A nanobody against a DUF3606 domain-containing protein, one mutant at a time

The target is a DUF3606 domain-containing protein from Sphingomonadales, and the binder is a nanobody; both are numbered sequentially from the first residue shown.

Target sequence: MRLSAEGGQRMGDPILNYRACGAECREDWLRMLANENGLPFGTVRRLAEELGEREDFGELVDICERGGRAVQ

Starting nanobody: QVQLQESGGGLVQAGGSLRLSCAASGSISSLGDVGWYRQAPGKQRELVAVILGTTAIYADSVKGRFTISRDNAKNTVYLQMDSLRPEDTAVYYCNAKPRRNPGLEYWGQGTQVTVSS

Co-folded model of the target and the binder:
Amino acid sequence: MRLSAEGGQRMGDPILNYRACGAECREDWLRMLANENGLPFGTVRRLAEELGEREDFGELVDICERGGRAVQ
Amino acid sequence: QVQLQESGGGLVQAGGSLRLSCAASGSISSLGDVGWYRQAPGKQRELVAVILGTTAIYADSVKGRFTISRDNAKNTVYLQMDSLRPEDTAVYYCNAKPRRNPGLEYWGQGTQVTVSS
Repeated sequence: MRLSAEGGQRMGDPILNYRACGAECREDWLRMLANENGLPFGTVRRLAEELGEREDFGELVDICERGGRAVQ
Repeated sequence: QVQLQESGGGLVQAGGSLRLSCAASGSISSLGDVGWYRQAPGKQRELVAVILGTTAIYADSVKGRFTISRDNAKNTVYLQMDSLRPEDTAVYYCNAKPRRNPGLEYWGQGTQVTVSS
């Protein structure tokens, strides 16, 4: 499944940004990224904490995709 | 601007160890993730390991044998390679993505690692 960052570039209620990308909330988004890329959820959560919410649809996706290719 | 210089490559027997270093120069205070990639002859370049803060991701082929680490005081990232196999033979490249310009990335020129049986 291809995850889109276009829906995540909105001001206002952050839950709407995650729902536009097919997630219920931030935690659901992080679990989706982990599952889609074959990474442990704990790893994705720690990366998200380091990068901050602003990067949930940017650099977080990029590092998870690069890491996912490396693990399977 | 960031300039990356790899060192530590060479010839080693199977089962041996090497430590690669990636020293950064220039404005490194804003580095985001730093990683090691490798490319064997006739193969596509592949991620070996990447570190962001204290969180690392490893390729399955190196998990348990390689360790990536970061020394911010020295502006250097290391790749400790233990239990080396002939299949690890490749040119190893350092890569960094600065946090201020997320579309920008830097590559070193590479260091050759050759593992003989």

All structures and binding outcomes described here come from computation; none has been measured.

The first mutant carries two replacements, Gly53 to Arg in CDR2 and Arg100 to Gly in CDR3. Computed binding goes up, and both replacements are carried forward. In the starting design, Gly53 only grazes the target's Glu50. Arg53 lies against Glu50 and hydrogen-bonds to it through its backbone, while the binder's Thr54 and Thr55 gain hydrogen bonds to the same residue. The larger side chain probably gives Glu50 more to rest against than glycine does. Position 100 has no lasting target contact before or after, and the two effects can't be separated.

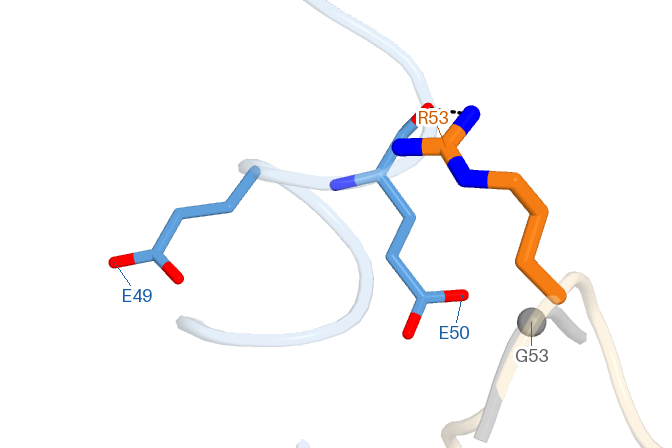
Gly53 to Arg in close-up, with the old side chain in gray, the new one in orange, and the target's Glu49 and Glu50 in blue. Here and below, any dashes link polar atoms that lie close in one sampled model; only those that persist from model to model count as bonds in the text.

Now take Arg53 to Asp, alone, on the best design so far. The predicted effect is strongly negative, so Arg53 stays. Arg53 has been resting on the target's Glu50 and holding a backbone hydrogen bond to it. With Asp53, the model no longer settles on a trustworthy placement, so there are no new contacts to read. The likely reason is charge: aspartate puts a negative group beside a negative glutamate.

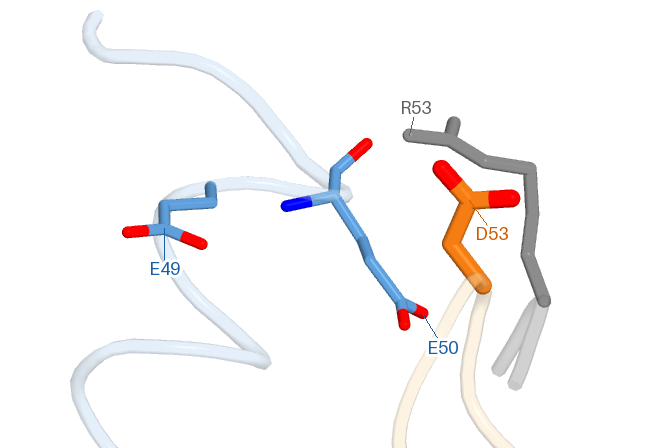
Arg53 to Asp, laid onto the earlier design's pose, near the target's Glu49 and Glu50.

The next mutant pairs Thr55 to Glu in CDR2 with Arg99 to Trp in CDR3. Computed binding goes down sharply, and neither replacement is kept. Thr55 sits against the target's Arg46 and Leu47 and hydrogen-bonds to Glu50. Arg99 lies on the target's Leu51, its side chain bonded to that residue's backbone. The mutant has no reliable pose. A negative Glu55 facing Glu50 may well be unfavorable, but the loss of Arg99 could matter too, and nothing here divides the blame.

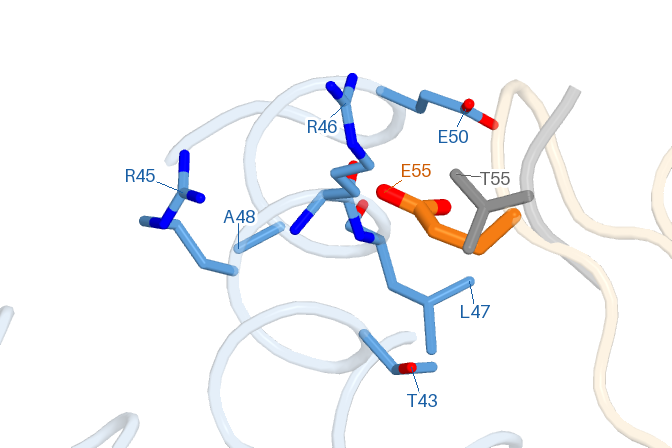
Thr55 to Glu, laid onto the earlier design's pose, with the target's Arg46, Leu47 and Glu50 among the residues drawn.

Consider Ile57 to Leu together with Ala59 to Leu, both in CDR2. The predicted effect is negative, and the best design so far is unchanged. Ile57 touches the target's Leu39 and Gly67; Leu57 gives up both and leans on Leu47 instead. Position 59 stays against the target's Ala70 either way. Elsewhere, the binder's Asp33 loses its contact with Ile63, and Arg99 loses its bond to the backbone of Leu51. Since leucine is as greasy as isoleucine, polarity can't be the explanation; a difference in side-chain shape may be.

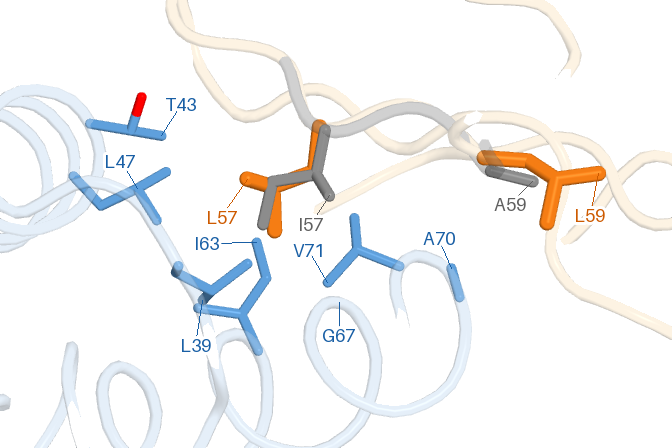
Ile57 to Leu and Ala59 to Leu, with the target's Leu39, Leu47, Gly67 and Ala70 among the residues drawn.

Here the replacements are Leu52 to Phe and Tyr58 to Leu, again in CDR2. Computed binding goes down by a large margin, and both are dropped. Leu52 nestles against the target's Leu47, Glu50 and Leu51, whereas Tyr58 makes only slight contact with Val71. The model offers no dependable pose for the pair. Phenylalanine is bulkier than leucine and may be too large for this spot, though the change at 58 isn't ruled out as a contributor.

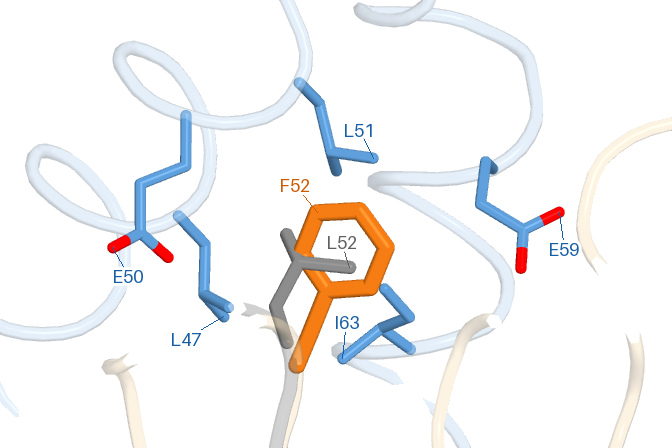
Leu52 to Phe beside the target's Leu47, Glu50 and Leu51, with Glu59 and Ile63 also drawn.

Another CDR2 pair follows: Val50 to Ala and Arg53 to Leu. The predicted effect is strongly negative, and the best design so far stands. Val50 rests on the target's Ile63, and Arg53 holds Glu50. What replaces those contacts is unknown, because the predicted placement is unreliable. Alanine is smaller than valine and would offer Ile63 less greasy surface, which is a plausible cost, but this mutant alone can't tell us which replacement does the damage.

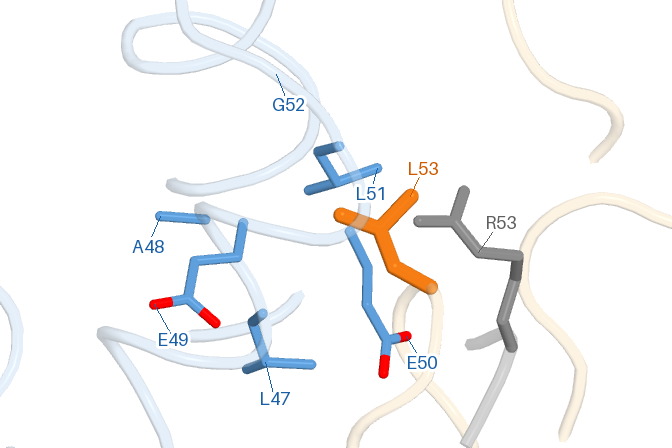
Arg53 to Leu, laid onto the earlier design's pose, with the target's Glu49, Glu50 and Leu51 among the residues drawn.

Moving to CDR1, the replacement is Asp33 to Ser. Computed binding hardly changes, and Asp33 is retained. Asp33 forms a salt bridge with the target's Arg66 and touches Ile63, but it also sits near the like-charged Asp62. Ser33 keeps a hydrogen bond to Arg66, and the binder's Leu47 now reaches Arg66 as well. Perhaps losing the attraction to Arg66 is balanced by losing the repulsion from Asp62.

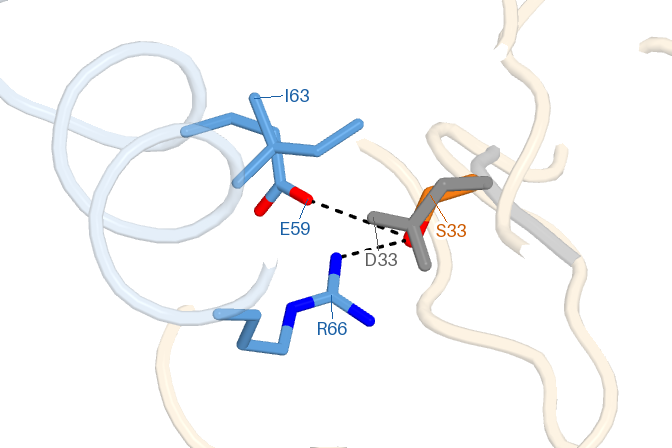
Asp33 to Ser beside the target's Glu59, Ile63 and Arg66.

Position 33 appears again, this time as Asp33 to Gly alongside Arg53 to Gly. The predicted effect is negative, and neither glycine is adopted. Gly33 loses the salt bridge to the target's Arg66 and just brushes Ile63. Gly53 has only a faint contact with Glu50, and the hydrogen bonds from Thr54 and Thr55 are reduced. Ile57 picks up Thr43, evidently too little to compensate. Glycine has no side chain to offer at either site, though the two contributions remain tangled.

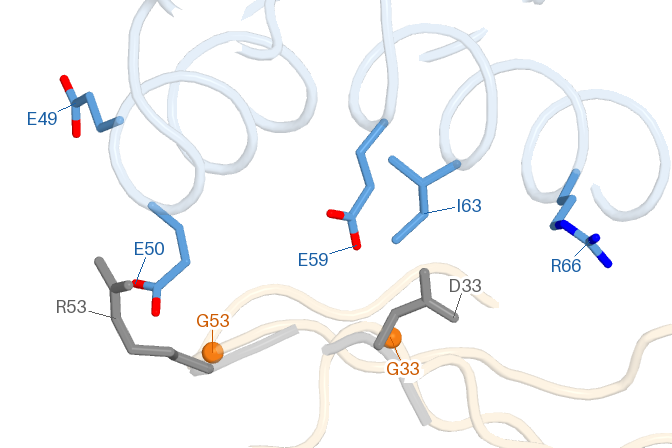
Asp33 to Gly and Arg53 to Gly, with the target's Glu49, Glu50, Glu59, Ile63 and Arg66.

Next comes a lone replacement, Ile57 to Gln. Computed binding goes down steeply, and Ile57 remains. In the best design so far, this side chain sits on the target's Leu39 and Gly67. The glutamine version has no pose worth interpreting. The likely problem is polarity: glutamine brings an amide to a place where isoleucine offers a greasy surface to a greasy neighbor.

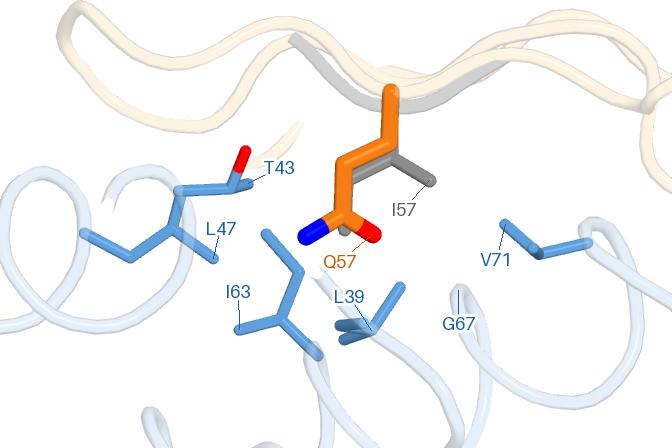
Ile57 to Gln, laid onto the earlier design's pose, with the target's Leu39, Leu47 and Gly67 among the residues drawn.

Thr55 to Asp is combined with Arg99 to Lys. The predicted effect is strongly negative, and the pair is set aside. Thr55 is the residue that touches the target's Arg46 and Leu47 and bonds to Glu50; Arg99 bonds to the backbone of Leu51. No confident new arrangement emerges. Aspartate again brings negative charge toward Glu50, a reasonable suspect, while lysine at least preserves the positive charge at 99. Even so, the pair isn't resolved.

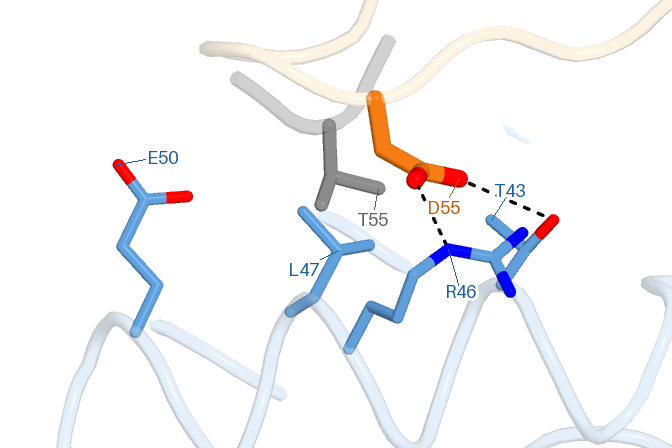
Thr55 to Asp beside the target's Thr43, Arg46, Leu47 and Glu50.

Asp33 to Gln now joins Leu52 to Asp. Computed binding goes down heavily, and both original residues are kept. Asp33 provides the salt bridge to the target's Arg66, and Leu52 provides greasy contact with Leu47 and Leu51, next to Glu50. The model can't place the mutant reliably. A charged Asp52 suits neither the leucines nor the negative Glu50, so it probably hurts, but the share due to Gln33 is unknown.

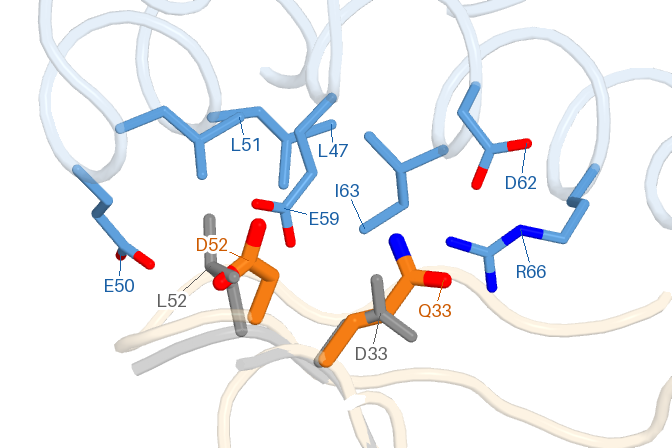
Leu52 to Asp and Asp33 to Gln, laid onto the earlier design's pose, with the target's Glu50, Leu51, Asp62 and Arg66 among the residues drawn.

In CDR3, the replacement is Pro98 to Glu. The predicted effect is positive, and Glu98 joins the best design so far. Pro98 has no lasting contact with the target, and Glu98 has only a marginal one, with Glu59. The backbone of Asp33 gains a hydrogen bond to Glu59, while Arg99 loses its bond to the backbone of Leu51. These contacts don't really explain the gain, since one glutamate near another isn't an obvious attraction.

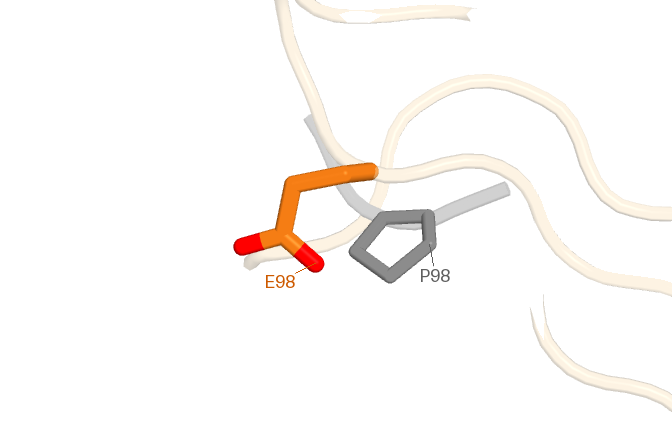
Pro98 to Glu, with no target residue close enough to be drawn.

Arg53 to Leu returns, now with Ala59 to Leu. Computed binding stays about level, and the best design so far is not replaced. Leu53 still lies on the target's Glu50 and keeps the backbone hydrogen bond; Leu59 still touches Ala70. A bond made by the backbone needn't depend on the side chain's charge, which may be why leucine is tolerated. This also makes Arg53 to Leu a less likely main culprit in its earlier pairing with Val50 to Ala, although the background has since changed.

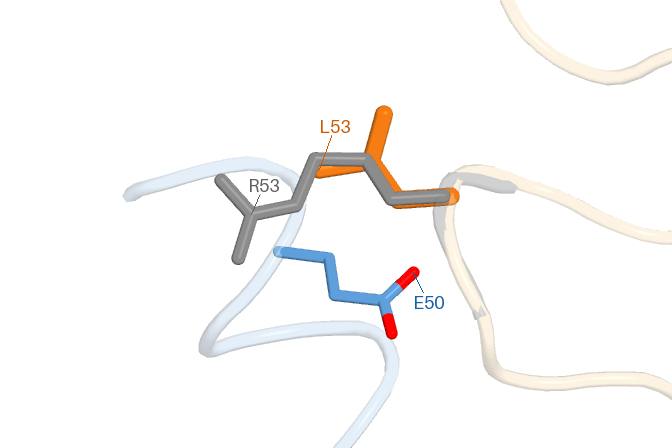
Arg53 to Leu beside the target's Glu50.

At position 52, the replacement is Leu to Val. The predicted effect is positive, and Val52 is carried forward. Leu52 reaches the target's Leu47, Glu50, Leu51 and Ile63. Val52 keeps the first three and lets go of Ile63, and the binder's Lys97 loses its contact with Arg66. The contact list gets shorter, so it doesn't explain the improvement. A smaller greasy side chain may simply fit more comfortably.

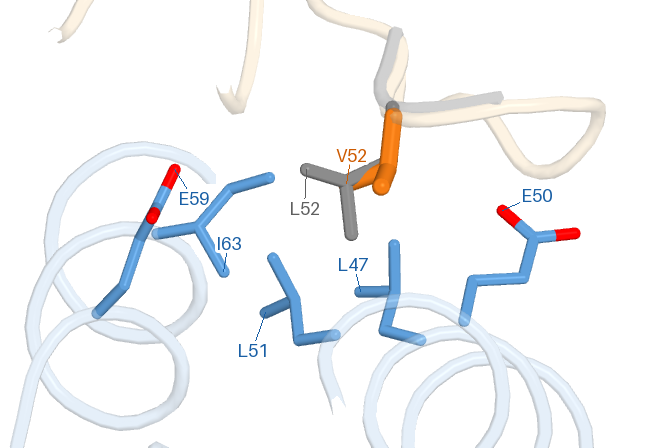
Leu52 to Val, with the target's Leu47, Glu50, Leu51, Glu59 and Ile63.

The following mutant has Ile57 to Pro and Gly100 to Ser. Computed binding goes down dramatically, and neither is accepted. Ile57 now touches the target's Leu39, Leu47 and Gly67, while Gly100 has faint contact with Glu55 and Glu59. The mutant's pose can't be trusted. Proline is smaller than isoleucine and probably covers less of that greasy patch, but the serine was changed at the same time.

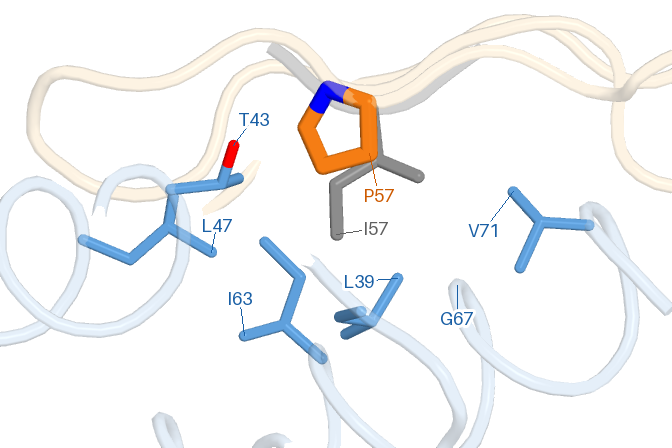
Ile57 to Pro, laid onto the earlier design's pose, with the target's Leu39, Leu47 and Gly67 among the residues drawn.

Back in CDR1, Asp33 is replaced by Tyr. The predicted effect is negative, and Asp33 stays. Tyr33 touches the target's Glu59, Ile63 and Arg66 and hydrogen-bonds to Asp62 and Arg66, but the salt bridge to Arg66 and the backbone bond to Glu59 are gone. The binder's Lys97 and Glu105 even gain salt bridges, to Glu59 and Arg66. Contacts alone would not predict a drop; tyrosine's bulk may be the cost.

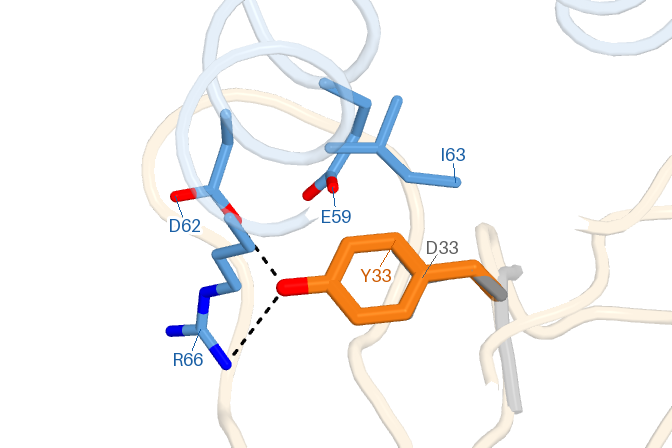
Asp33 to Tyr beside the target's Glu59, Asp62, Ile63 and Arg66.

The same position then receives Glu in place of Asp33. Computed binding goes down severely, and the best design so far holds. Glu33 keeps the salt bridge to the target's Arg66 and the contact with Ile63, but loses the backbone bond to Glu59. Around it, Val50 leaves Ile63, Leu47 leaves Ala70, and Asp60 trades its backbone bond with Ala70 for a salt bridge with Arg69. The charge is unchanged, so the longer side chain is the likelier source of trouble.

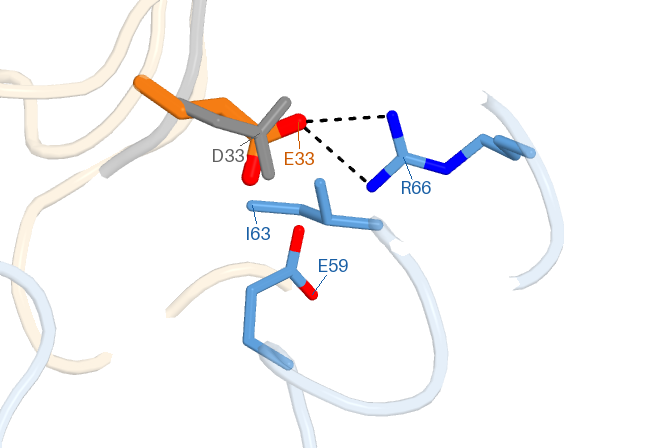
Asp33 to Glu beside the target's Glu59, Ile63 and Arg66.

Val52 to Phe comes paired with Thr55 to Met. The predicted effect is strongly negative, and both are rejected. Val52 sits on the target's Leu47, Glu50 and Leu51, and Thr55 touches Arg46 and Leu47 while bonding to Glu50. No reliable pose replaces this. Phenylalanine may again be too bulky at 52, and methionine can't supply threonine's hydroxyl at 55; the two losses can't be weighed separately.

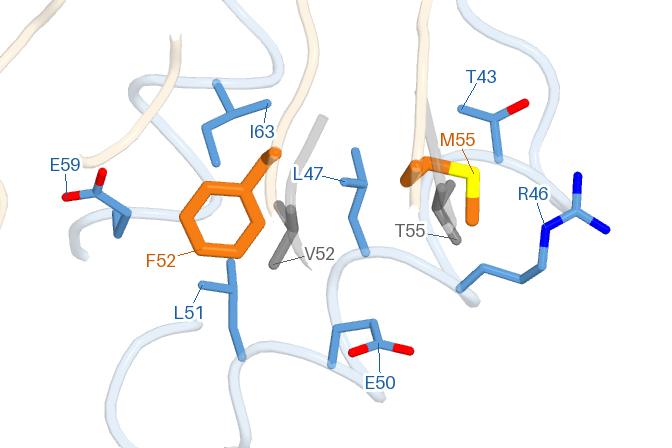
Thr55 to Met and Val52 to Phe, with the target's Arg46, Leu47, Glu50 and Leu51 among the residues drawn.

So the overall best is the design with Val52, Arg53, Glu98 and Gly100. Its computed binding is far above that of the starting nanobody, though the model is only moderately confident in the interface.

Final nanobody: QVQLQESGGGLVQAGGSLRLSCAASGSISSLGDVGWYRQAPGKQRELVAVIVRTTAIYADSVKGRFTISRDNAKNTVYLQMDSLRPEDTAVYYCNAKERGNPGLEYWGQGTQVTVSS

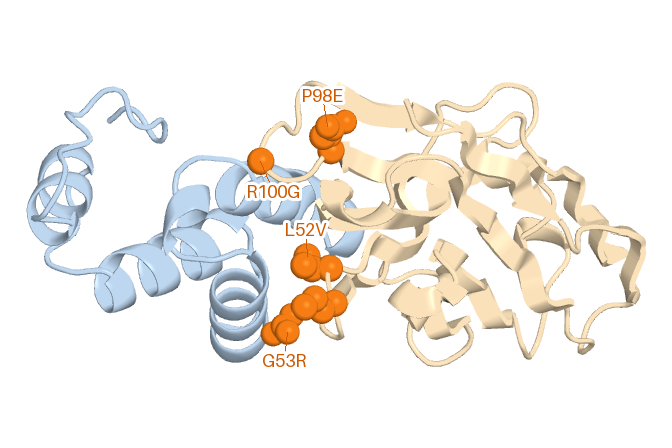
The whole final complex, with the target in pale blue, the binder in pale orange, and the side chains that differ from the start as orange spheres.

What does this target want from a binder? The predictions favor a CDR2 that fits closely along its helices. Position 57 favors isoleucine, against Leu39, Leu47 and Gly67; glutamine fails there alone, and leucine and proline do poorly in pairs. Position 52 favors a compact greasy side chain: valine beats leucine, while phenylalanine and aspartate appear only in failing pairs. Val50 on Ile63 looks worth keeping, on the evidence of one unresolved pair.

Near the target's Glu50, avoid added negative charge. Aspartate at 53 is clearly unfavorable, whereas arginine and, in one pair, leucine are accepted. Threonine at 55 looks best kept, since its acidic and methionine versions all fall, though always with a partner. Position 59 seems to tolerate leucine.

At position 33, facing Arg66, a short polar side chain is favored: aspartate or serine, but not the longer glutamate or the bulky tyrosine. In CDR3, glutamate at 98 is favored for reasons the contacts leave open, and the value of glycine at 100 remains unproven.